Nanobody mutations against the Cas6 C-terminal domain-containing protein of Megamonas funiformis

Target sequence: MPRKIIEFIYTLTPMIIKAENGYWKNCMSQEEFEQRFIINLTKKINNFKGDINDKDEINIEKFYSTIEFLNKTPVPMKYKNIKLLGDKVRLAVLDDEKSQEMAYLSLGVGLGEMNSRGAGFVNYRWL

Starting nanobody (VHH) sequence: QVQLVESGGGLVQPGRSLRLSCAASGYILRLFIMAWYRQAPGKQRELVASITSSGSTKYADSVKGRFTISRDNGKNTVYLQMNSLKPEDTAVYYCNVYYSDYWGQGTQVTVSS

Predicted starting complex, target first:
Amino acid sequence: MPRKIIEFIYTLTPMIIKAENGYWKNCMSQEEFEQRFIINLTKKINNFKGDINDKDEINIEKFYSTIEFLNKTPVPMKYKNIKLLGDKVRLAVLDDEKSQEMAYLSLGVGLGEMNSRGAGFVNYRWL
Amino acid sequence: QVQLVESGGGLVQPGRSLRLSCAASGYILRLFIMAWYRQAPGKQRELVASITSSGSTKYADSVKGRFTISRDNGKNTVYLQMNSLKPEDTAVYYCNVYYSDYWGQGTQVTVSS
């Protein structure tokens, strides 16, 4: 039986990338946003691997072919006295071994920031 | 592991030029936005220039027209050409994968008579 391959991951709760002036489109290009998102995920995965003494760290790389924004307007998430603005996304995951590892581990660490407050939890669809 | 190594700094007189290089190892730069930052003594680290994967560039106002960021993806290297140097450009210059904690150790640039 072939190994199951993650085709998509998608957010269940809004993904937050904090921006200086509120919502990322006000101050970032999508290329900058995607780079922030990929670096954030890579760091969280490597922190997790360090916590379990897994020395096989991953490098930053683009693990998906497309990002689809499922929200037409910013998605609010309340935090203390402020409203953080996030996104609902669907990522088409690449099928190489490193991309699959990143996608698999993202199920545990979450996408974007504020995961401990419930942001950026994901589910998947396999082939 | 990503390692970034800056070089090309030094002591120069005002009005002269320097070219900084940032070589990466264990990582391919062509897919990501790269940046140069600088930090003068007693000041916060500030963005000097950035370059996207497609070659689009942005500059701090204080360096526009004098500095040029470029990249050579075949050599996995990013450059900062610094012309018409001023004493105010004196700082340690750092290469960075933009938005990340991946930094080089820096190269000192001193502009003084």

The site on this CRISPR-associated protein comprised a helical stretch from Glu31 to Lys43 and nearby loops, including Ser29 and Asn59 to Lys62. Residues are numbered sequentially along each chain, with no antibody scheme. All structures and binding outcomes here were computed, and none was tested by experiment. Each step mutated the binder and was compared with the baseline, the best design up to then.

Step 1 was Y27L in CDR1, where Tyr27 grazed target Ile60. Modelling suggested poorer binding. The variant could not be placed reliably on the target, which the loss of so faint a contact hardly explained.

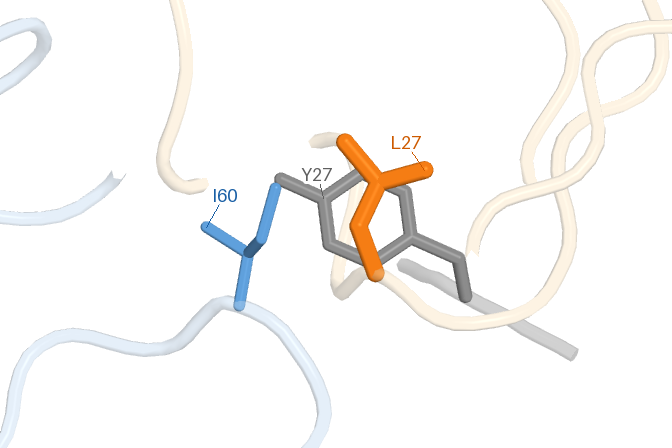
Y27L beside target Ile60, with the old side chain gray, the new one orange and target residues blue. Only one of the repeated predictions is pictured each time, with dashes for its possible hydrogen bonds; a bond that most other predictions lack is treated as absent in the text.

Step 2 was S100Q in CDR3, where Ser100 rested against target Ile39. The prediction for this variant was weaker binding. Its position on the target was uncertain; a longer polar side chain may have fitted poorly against the isoleucine.

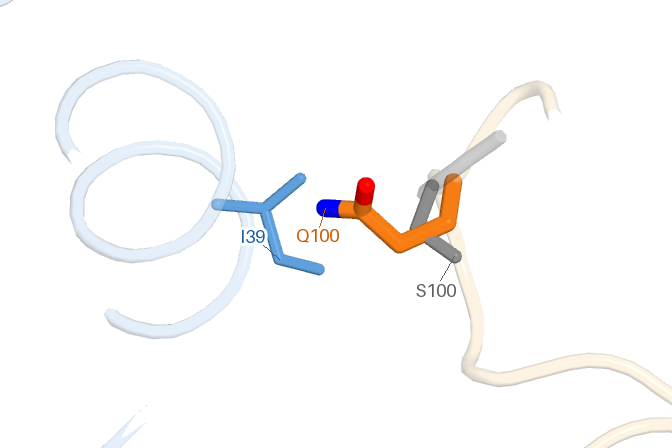
S100Q overlaid on the baseline pose, with target Ile39.

Step 3 was I33M+D101W+Y102S. In CDR1, Ile33 lay against target Glu31, Glu32 and Gln35, with a backbone hydrogen bond to the last. In CDR3, Asp101 formed a salt bridge with target Lys43, and Tyr102 leaned on target Ile60. The variant was predicted to bind less strongly. No dependable complex emerged, and with packing and a charge pair altered together, no single cause could be assigned.

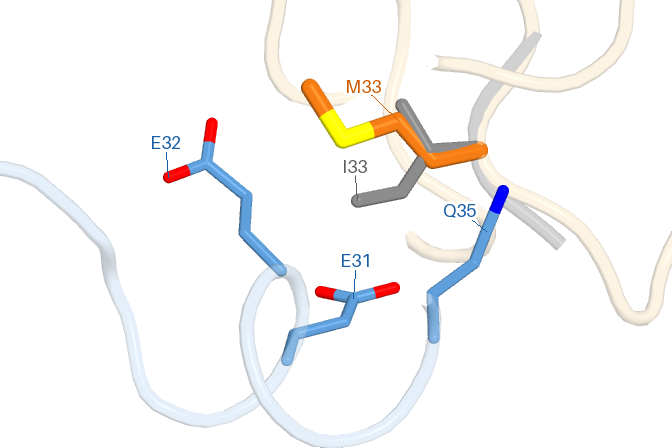
I33M overlaid on the baseline pose, with target Glu31, Glu32 and Gln35.

Step 4 was F32L+Y99F+S100A. In CDR1, Phe32 contacted target Gln35, Ile60 and Glu61. In CDR3, Tyr99 lay against target Glu32 and Arg36, and Ser100 against Ile39. The mutations left the predicted hold tighter and became the baseline. Phe99 kept the tyrosine's partners, Leu32 brushed target Gln35 and Ile60, and Ala100 brushed Ile39 and Ile60. Binder Tyr27 also gained contact with target Asn59. Shedding hydroxyls near a hydrophobic patch may have helped, though no mutation was isolated.

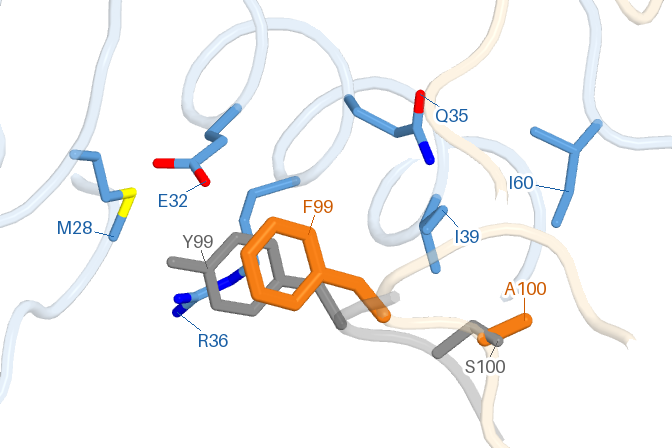
Y99F+S100A with target Glu32, Gln35, Arg36, Ile39 and Ile60.

Step 5 was L32S+F99N. Leu32 lightly touched target Gln35 and Ile60, while Phe99 covered target Glu32 and Arg36. With these mutations introduced, binding was expected to weaken greatly. The binding mode became unclear, perhaps because smaller polar residues offered too little nonpolar surface to bury.

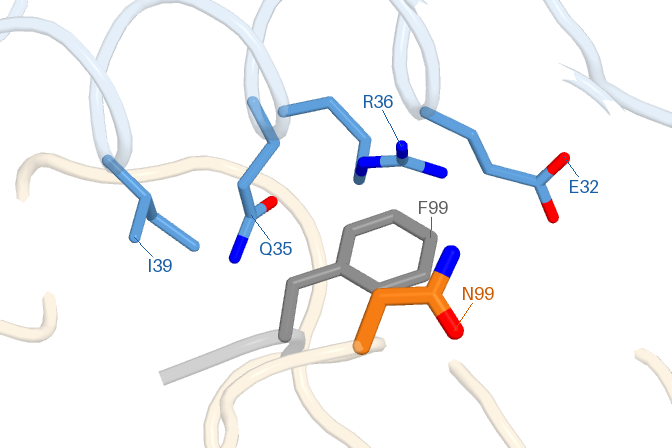
F99N with target Glu32, Gln35, Arg36 and Ile39.

Step 6 was I33N+A100S. Ile33 sat on target Glu31, Glu32 and Gln35, and Ala100 skimmed target Ile39 and Ile60. The pair was a large predicted setback, with no trustworthy placement. Serine at 100 had been compatible with the starting complex, so suspicion fell more on the loss of Ile33.

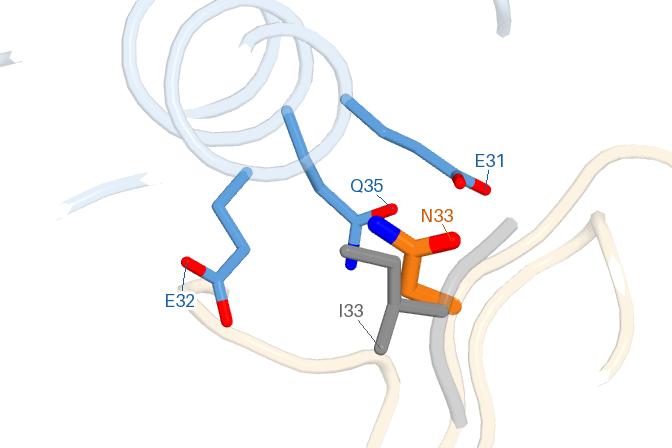
I33N overlaid on the baseline pose, with target Glu31, Glu32 and Gln35.

Step 7 was Y27S+Y98F+A100G. Tyr27 contacted target Asn59, and Ala100 lay near target Ile39 and Ile60. Tyr98 in CDR3 rested on target Glu32 and hydrogen-bonded to Gln35 through the backbone. Modelling suggested much poorer binding, and the new contacts could not be established. Glycine may have loosened CDR3, but either other mutation could have contributed.

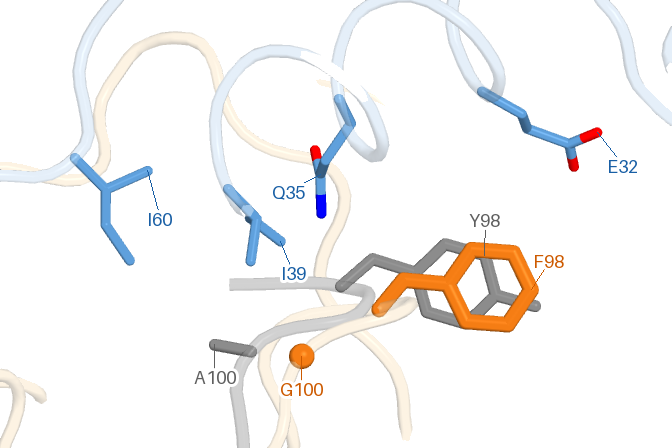
Y98F+A100G with target Glu32, Gln35, Ile39 and Ile60.

Step 8 was I33Q+V97I. Ile33 met target Glu31, Glu32 and Gln35, and Val97 in CDR3 met target Ile60. The prediction here was far weaker binding, without a well-defined complex. Glutamine may have packed less well than the branched, nonpolar isoleucine, or the larger residue at 97 may have crowded the target loop.

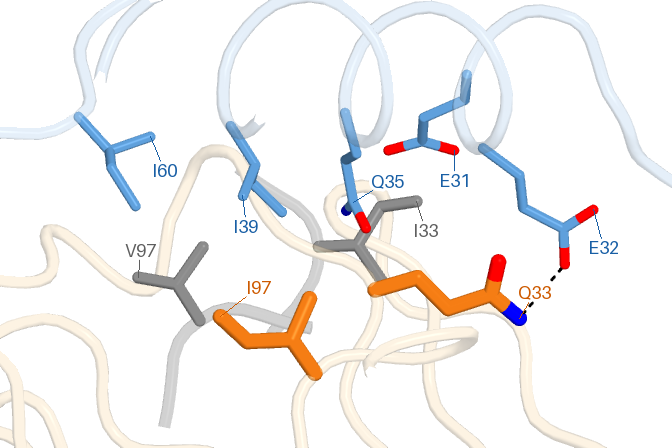
I33Q+V97I with target Glu31, Glu32, Gln35, Ile39 and Ile60.

Step 9 was T52E in CDR2, where Thr52 only just reached target Glu31. The variant was predicted to bind more strongly and became the baseline. Glu52 hydrogen-bonded to target Ser29 and lay against Glu31. Elsewhere, binder Tyr27 gained a hydrogen bond to the backbone of target Ile60, and Leu32 settled onto target Gln35. These gains apparently outweighed placing a negative charge near target Glu31 and Glu32.

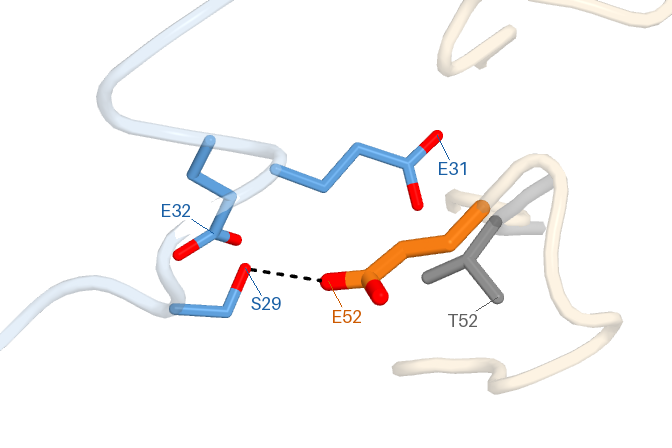
T52E with target Ser29, Glu31 and Glu32.

Step 10 was Y98F+D101P. Tyr98 contacted target Glu32 and Gln35, and Asp101 paired with target Lys43. The mutations left the predicted hold much looser and the binder's placement in doubt. Proline could not form the salt bridge and may have distorted CDR3, although its effect was inseparable from that of Y98F.

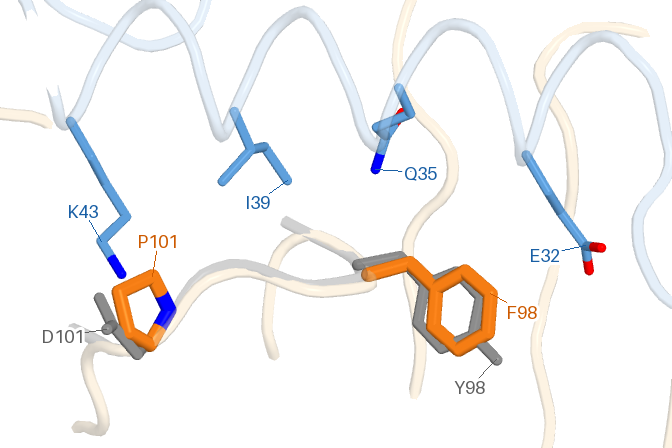
Y98F+D101P with target Glu32, Gln35, Ile39 and Lys43.

Step 11 was Y27F. Tyr27 now lay along target Asn59, Ile60 and Glu61, hydrogen-bonding to the Ile60 backbone. With this mutation, binding was expected to stay about the same, and the baseline was kept. Phe27 made no lasting target contact, but binder Gly26 gained a backbone hydrogen bond to target Asn59, which may have compensated.

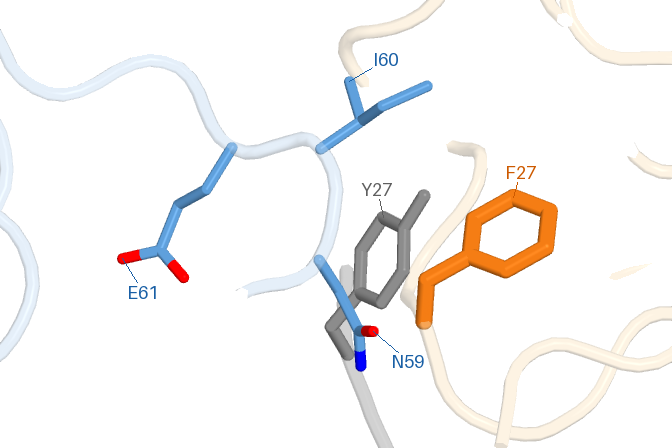
Y27F with target Asn59, Ile60 and Glu61.

Step 12 was L32F, restoring the starting residue where Leu32 rested on target Gln35. It was a predicted improvement and was carried forward. Phe32 reached target Gln35, Ile60, Glu61 and Lys62, and binder Tyr102 gained a hydrogen bond to the Ile60 backbone. The ring probably spanned the space between helix and loop better than leucine, hinting that the gain in step 4 had come from the CDR3 mutations.

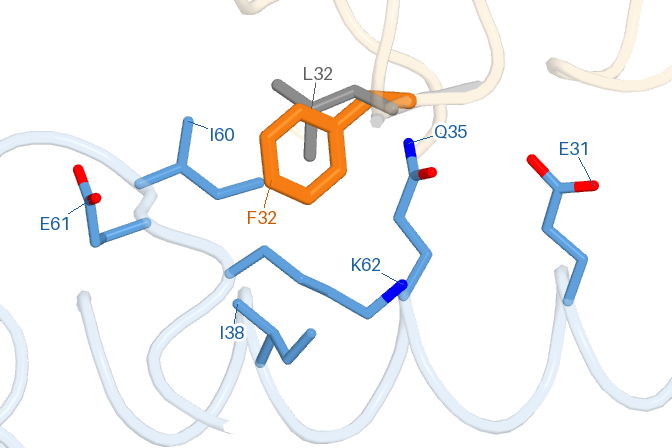
L32F with target Gln35, Ile60, Glu61 and Lys62.

Step 13 was E52T+Y98F+F99N. Glu52 hydrogen-bonded to target Ser29, Tyr98 contacted target Glu32 and Gln35, and Phe99 spread over Glu32, Gln35, Arg36 and Ile39. Modelling suggested much poorer binding and gave no reliable arrangement. Undoing T52E while removing a broadly packed ring could have accounted for this, leaving the role of Y98F unresolved.

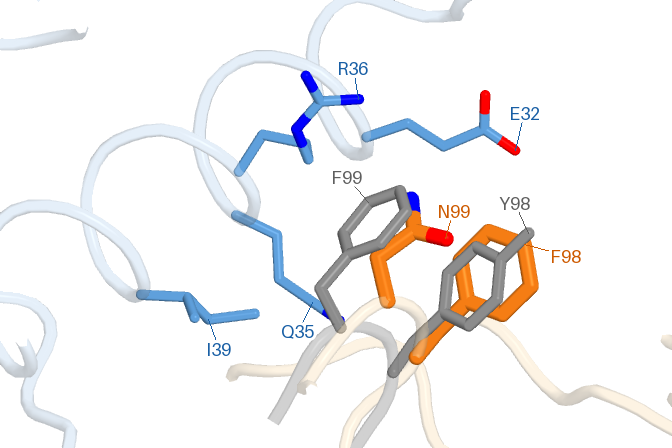
Y98F+F99N with target Glu32, Gln35, Arg36 and Ile39.

Step 14 was Y27D+Y98L. Tyr27 by now only brushed target Ile60 and Glu61, while Tyr98 still rested on target Glu32 and bonded to Gln35. The prediction for this pair was better binding, and it became the baseline. Asp27 had no persistent target partner, and Leu98 kept just the backbone hydrogen bond to Gln35. The contacts did not explain the gain, but evidently neither ring was essential here.

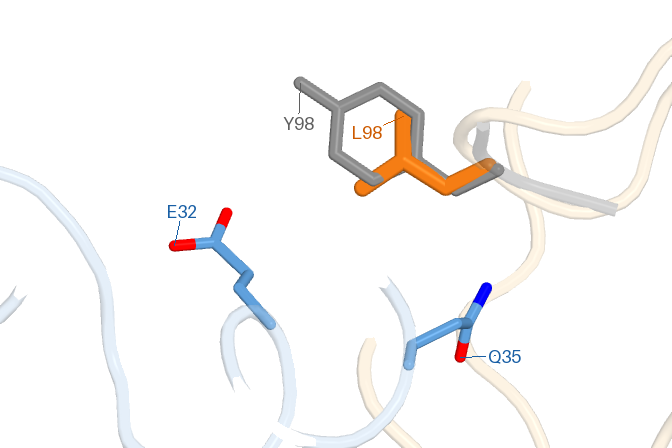
Y98L with target Glu32 and Gln35.

Step 15 was I33N alone, at the residue lying on target Glu31, Glu32 and Gln35. The variant was predicted to bind far less strongly and lacked a settled position. Asparagine could in principle have kept the backbone hydrogen bond, so the likely loss was isoleucine's packing against the carbon portions of those polar side chains.

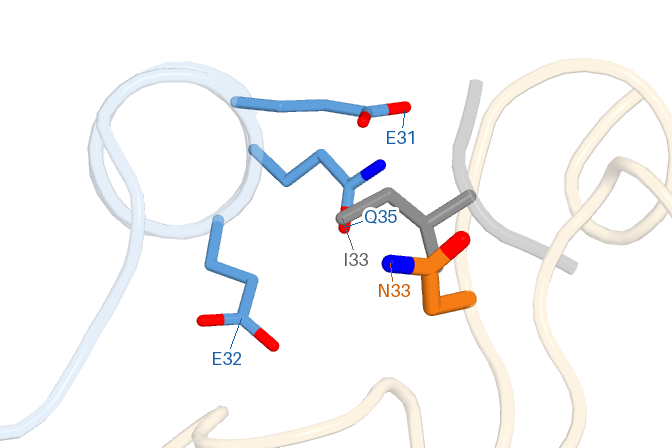
I33N with target Glu31, Glu32 and Gln35.

Step 16 was S54R in CDR2, where Ser54 grazed target Glu31. It left the predicted hold about as it was and was not adopted. Arg54 likewise only skimmed Glu31 and formed no salt bridge, which probably explained why the opposite charge brought no benefit.

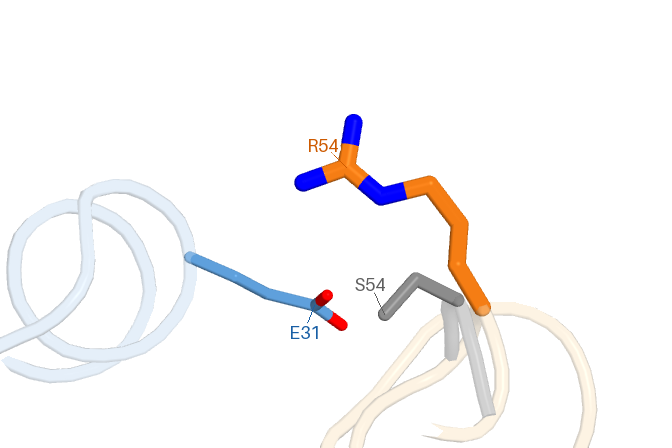
S54R with target Glu31.

Step 17 was E52T+L98Y+D101S. Glu52 bonded to target Ser29, the Leu98 backbone to target Gln35, and Asp101 paired with target Lys43. With these mutations, binding was expected to weaken greatly. Tyr98 regained target Glu32, but Thr52 and Ser101 made only glancing contact with Glu31 and Lys43 respectively. The Ser29 bond, the salt bridge and the bond from binder Tyr102 to target Ile60 all disappeared, plausibly outweighing the recovered packing.

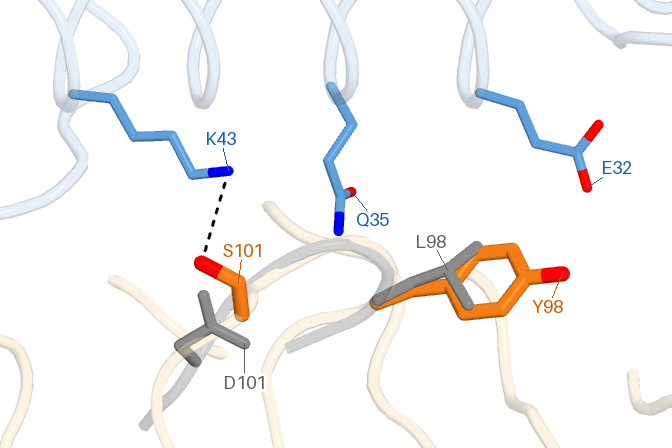
L98Y+D101S with target Glu32, Gln35 and Lys43.

Step 18 was S54D, again at the serine bordering target Glu31. It was a predicted setback. Asp54 put a negative charge beside Glu31, and binder Tyr102 lost its hydrogen bond to target Ile60. Repulsion was a likely cause, since Asp54, unlike Glu52, gained no offsetting bond.

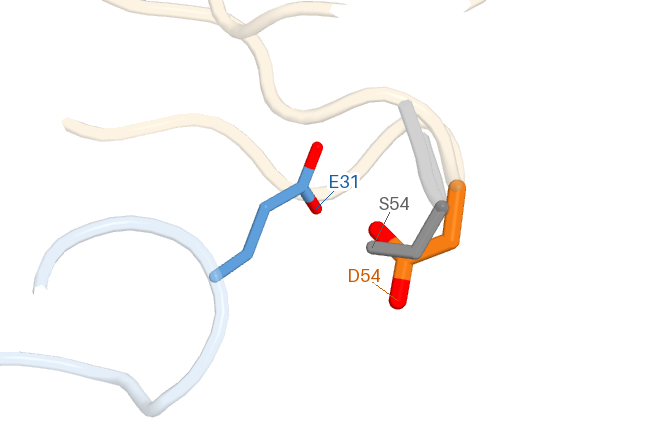
S54D with target Glu31.

The best design overall came from step 14 and carried Y27D+T52E+Y98L+Y99F+S100A relative to the start. It had a confidently modelled interface and far better predicted binding than the starting nanobody.

Final sequence: QVQLVESGGGLVQPGRSLRLSCAASGDILRLFIMAWYRQAPGKQRELVASIESSGSTKYADSVKGRFTISRDNGKNTVYLQMNSLKPEDTAVYYCNVLFADYWGQGTQVTVSS

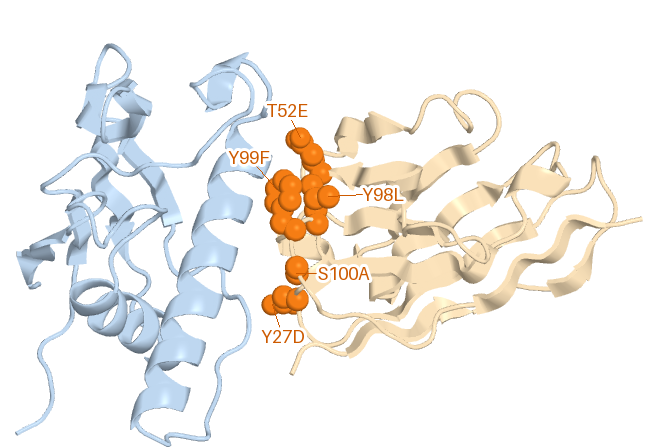
The final complex, with the target pale blue, the binder pale orange and side chains that differ from the start as orange spheres.

For this target, the predictions favored nonpolar packing along the helix and adjoining loop. The clearest cases were binder Ile33 on target Glu31, Glu32 and Gln35, and binder Phe32 reaching from Gln35 and Ile38 to the Ile60 loop. The best design also had an aromatic residue at 99 over target Glu32, Gln35 and Arg36, a small alanine at 100, and Ile28, Val97 and Tyr102 around target Ile60. Positions 27 and 98 did not need rings, though replacements there gave mixed results.

The favored polar contacts had specific partners: binder Glu52 with target Ser29, Ser53 with Glu31, Lys58 with Glu32, and Asp101 with Lys43. Backbone hydrogen bonds tied binder positions 33 and 98 to target Gln35, and framework Val2 to target Asn59. The predictions argued against asparagine at 33, glutamine at 100 and aspartate at 54. On the weaker evidence of combined mutations, they also disfavored other replacements of Ile33, small polar residues at 32 and 99, phenylalanine at 98, and giving up the salt bridge at 101.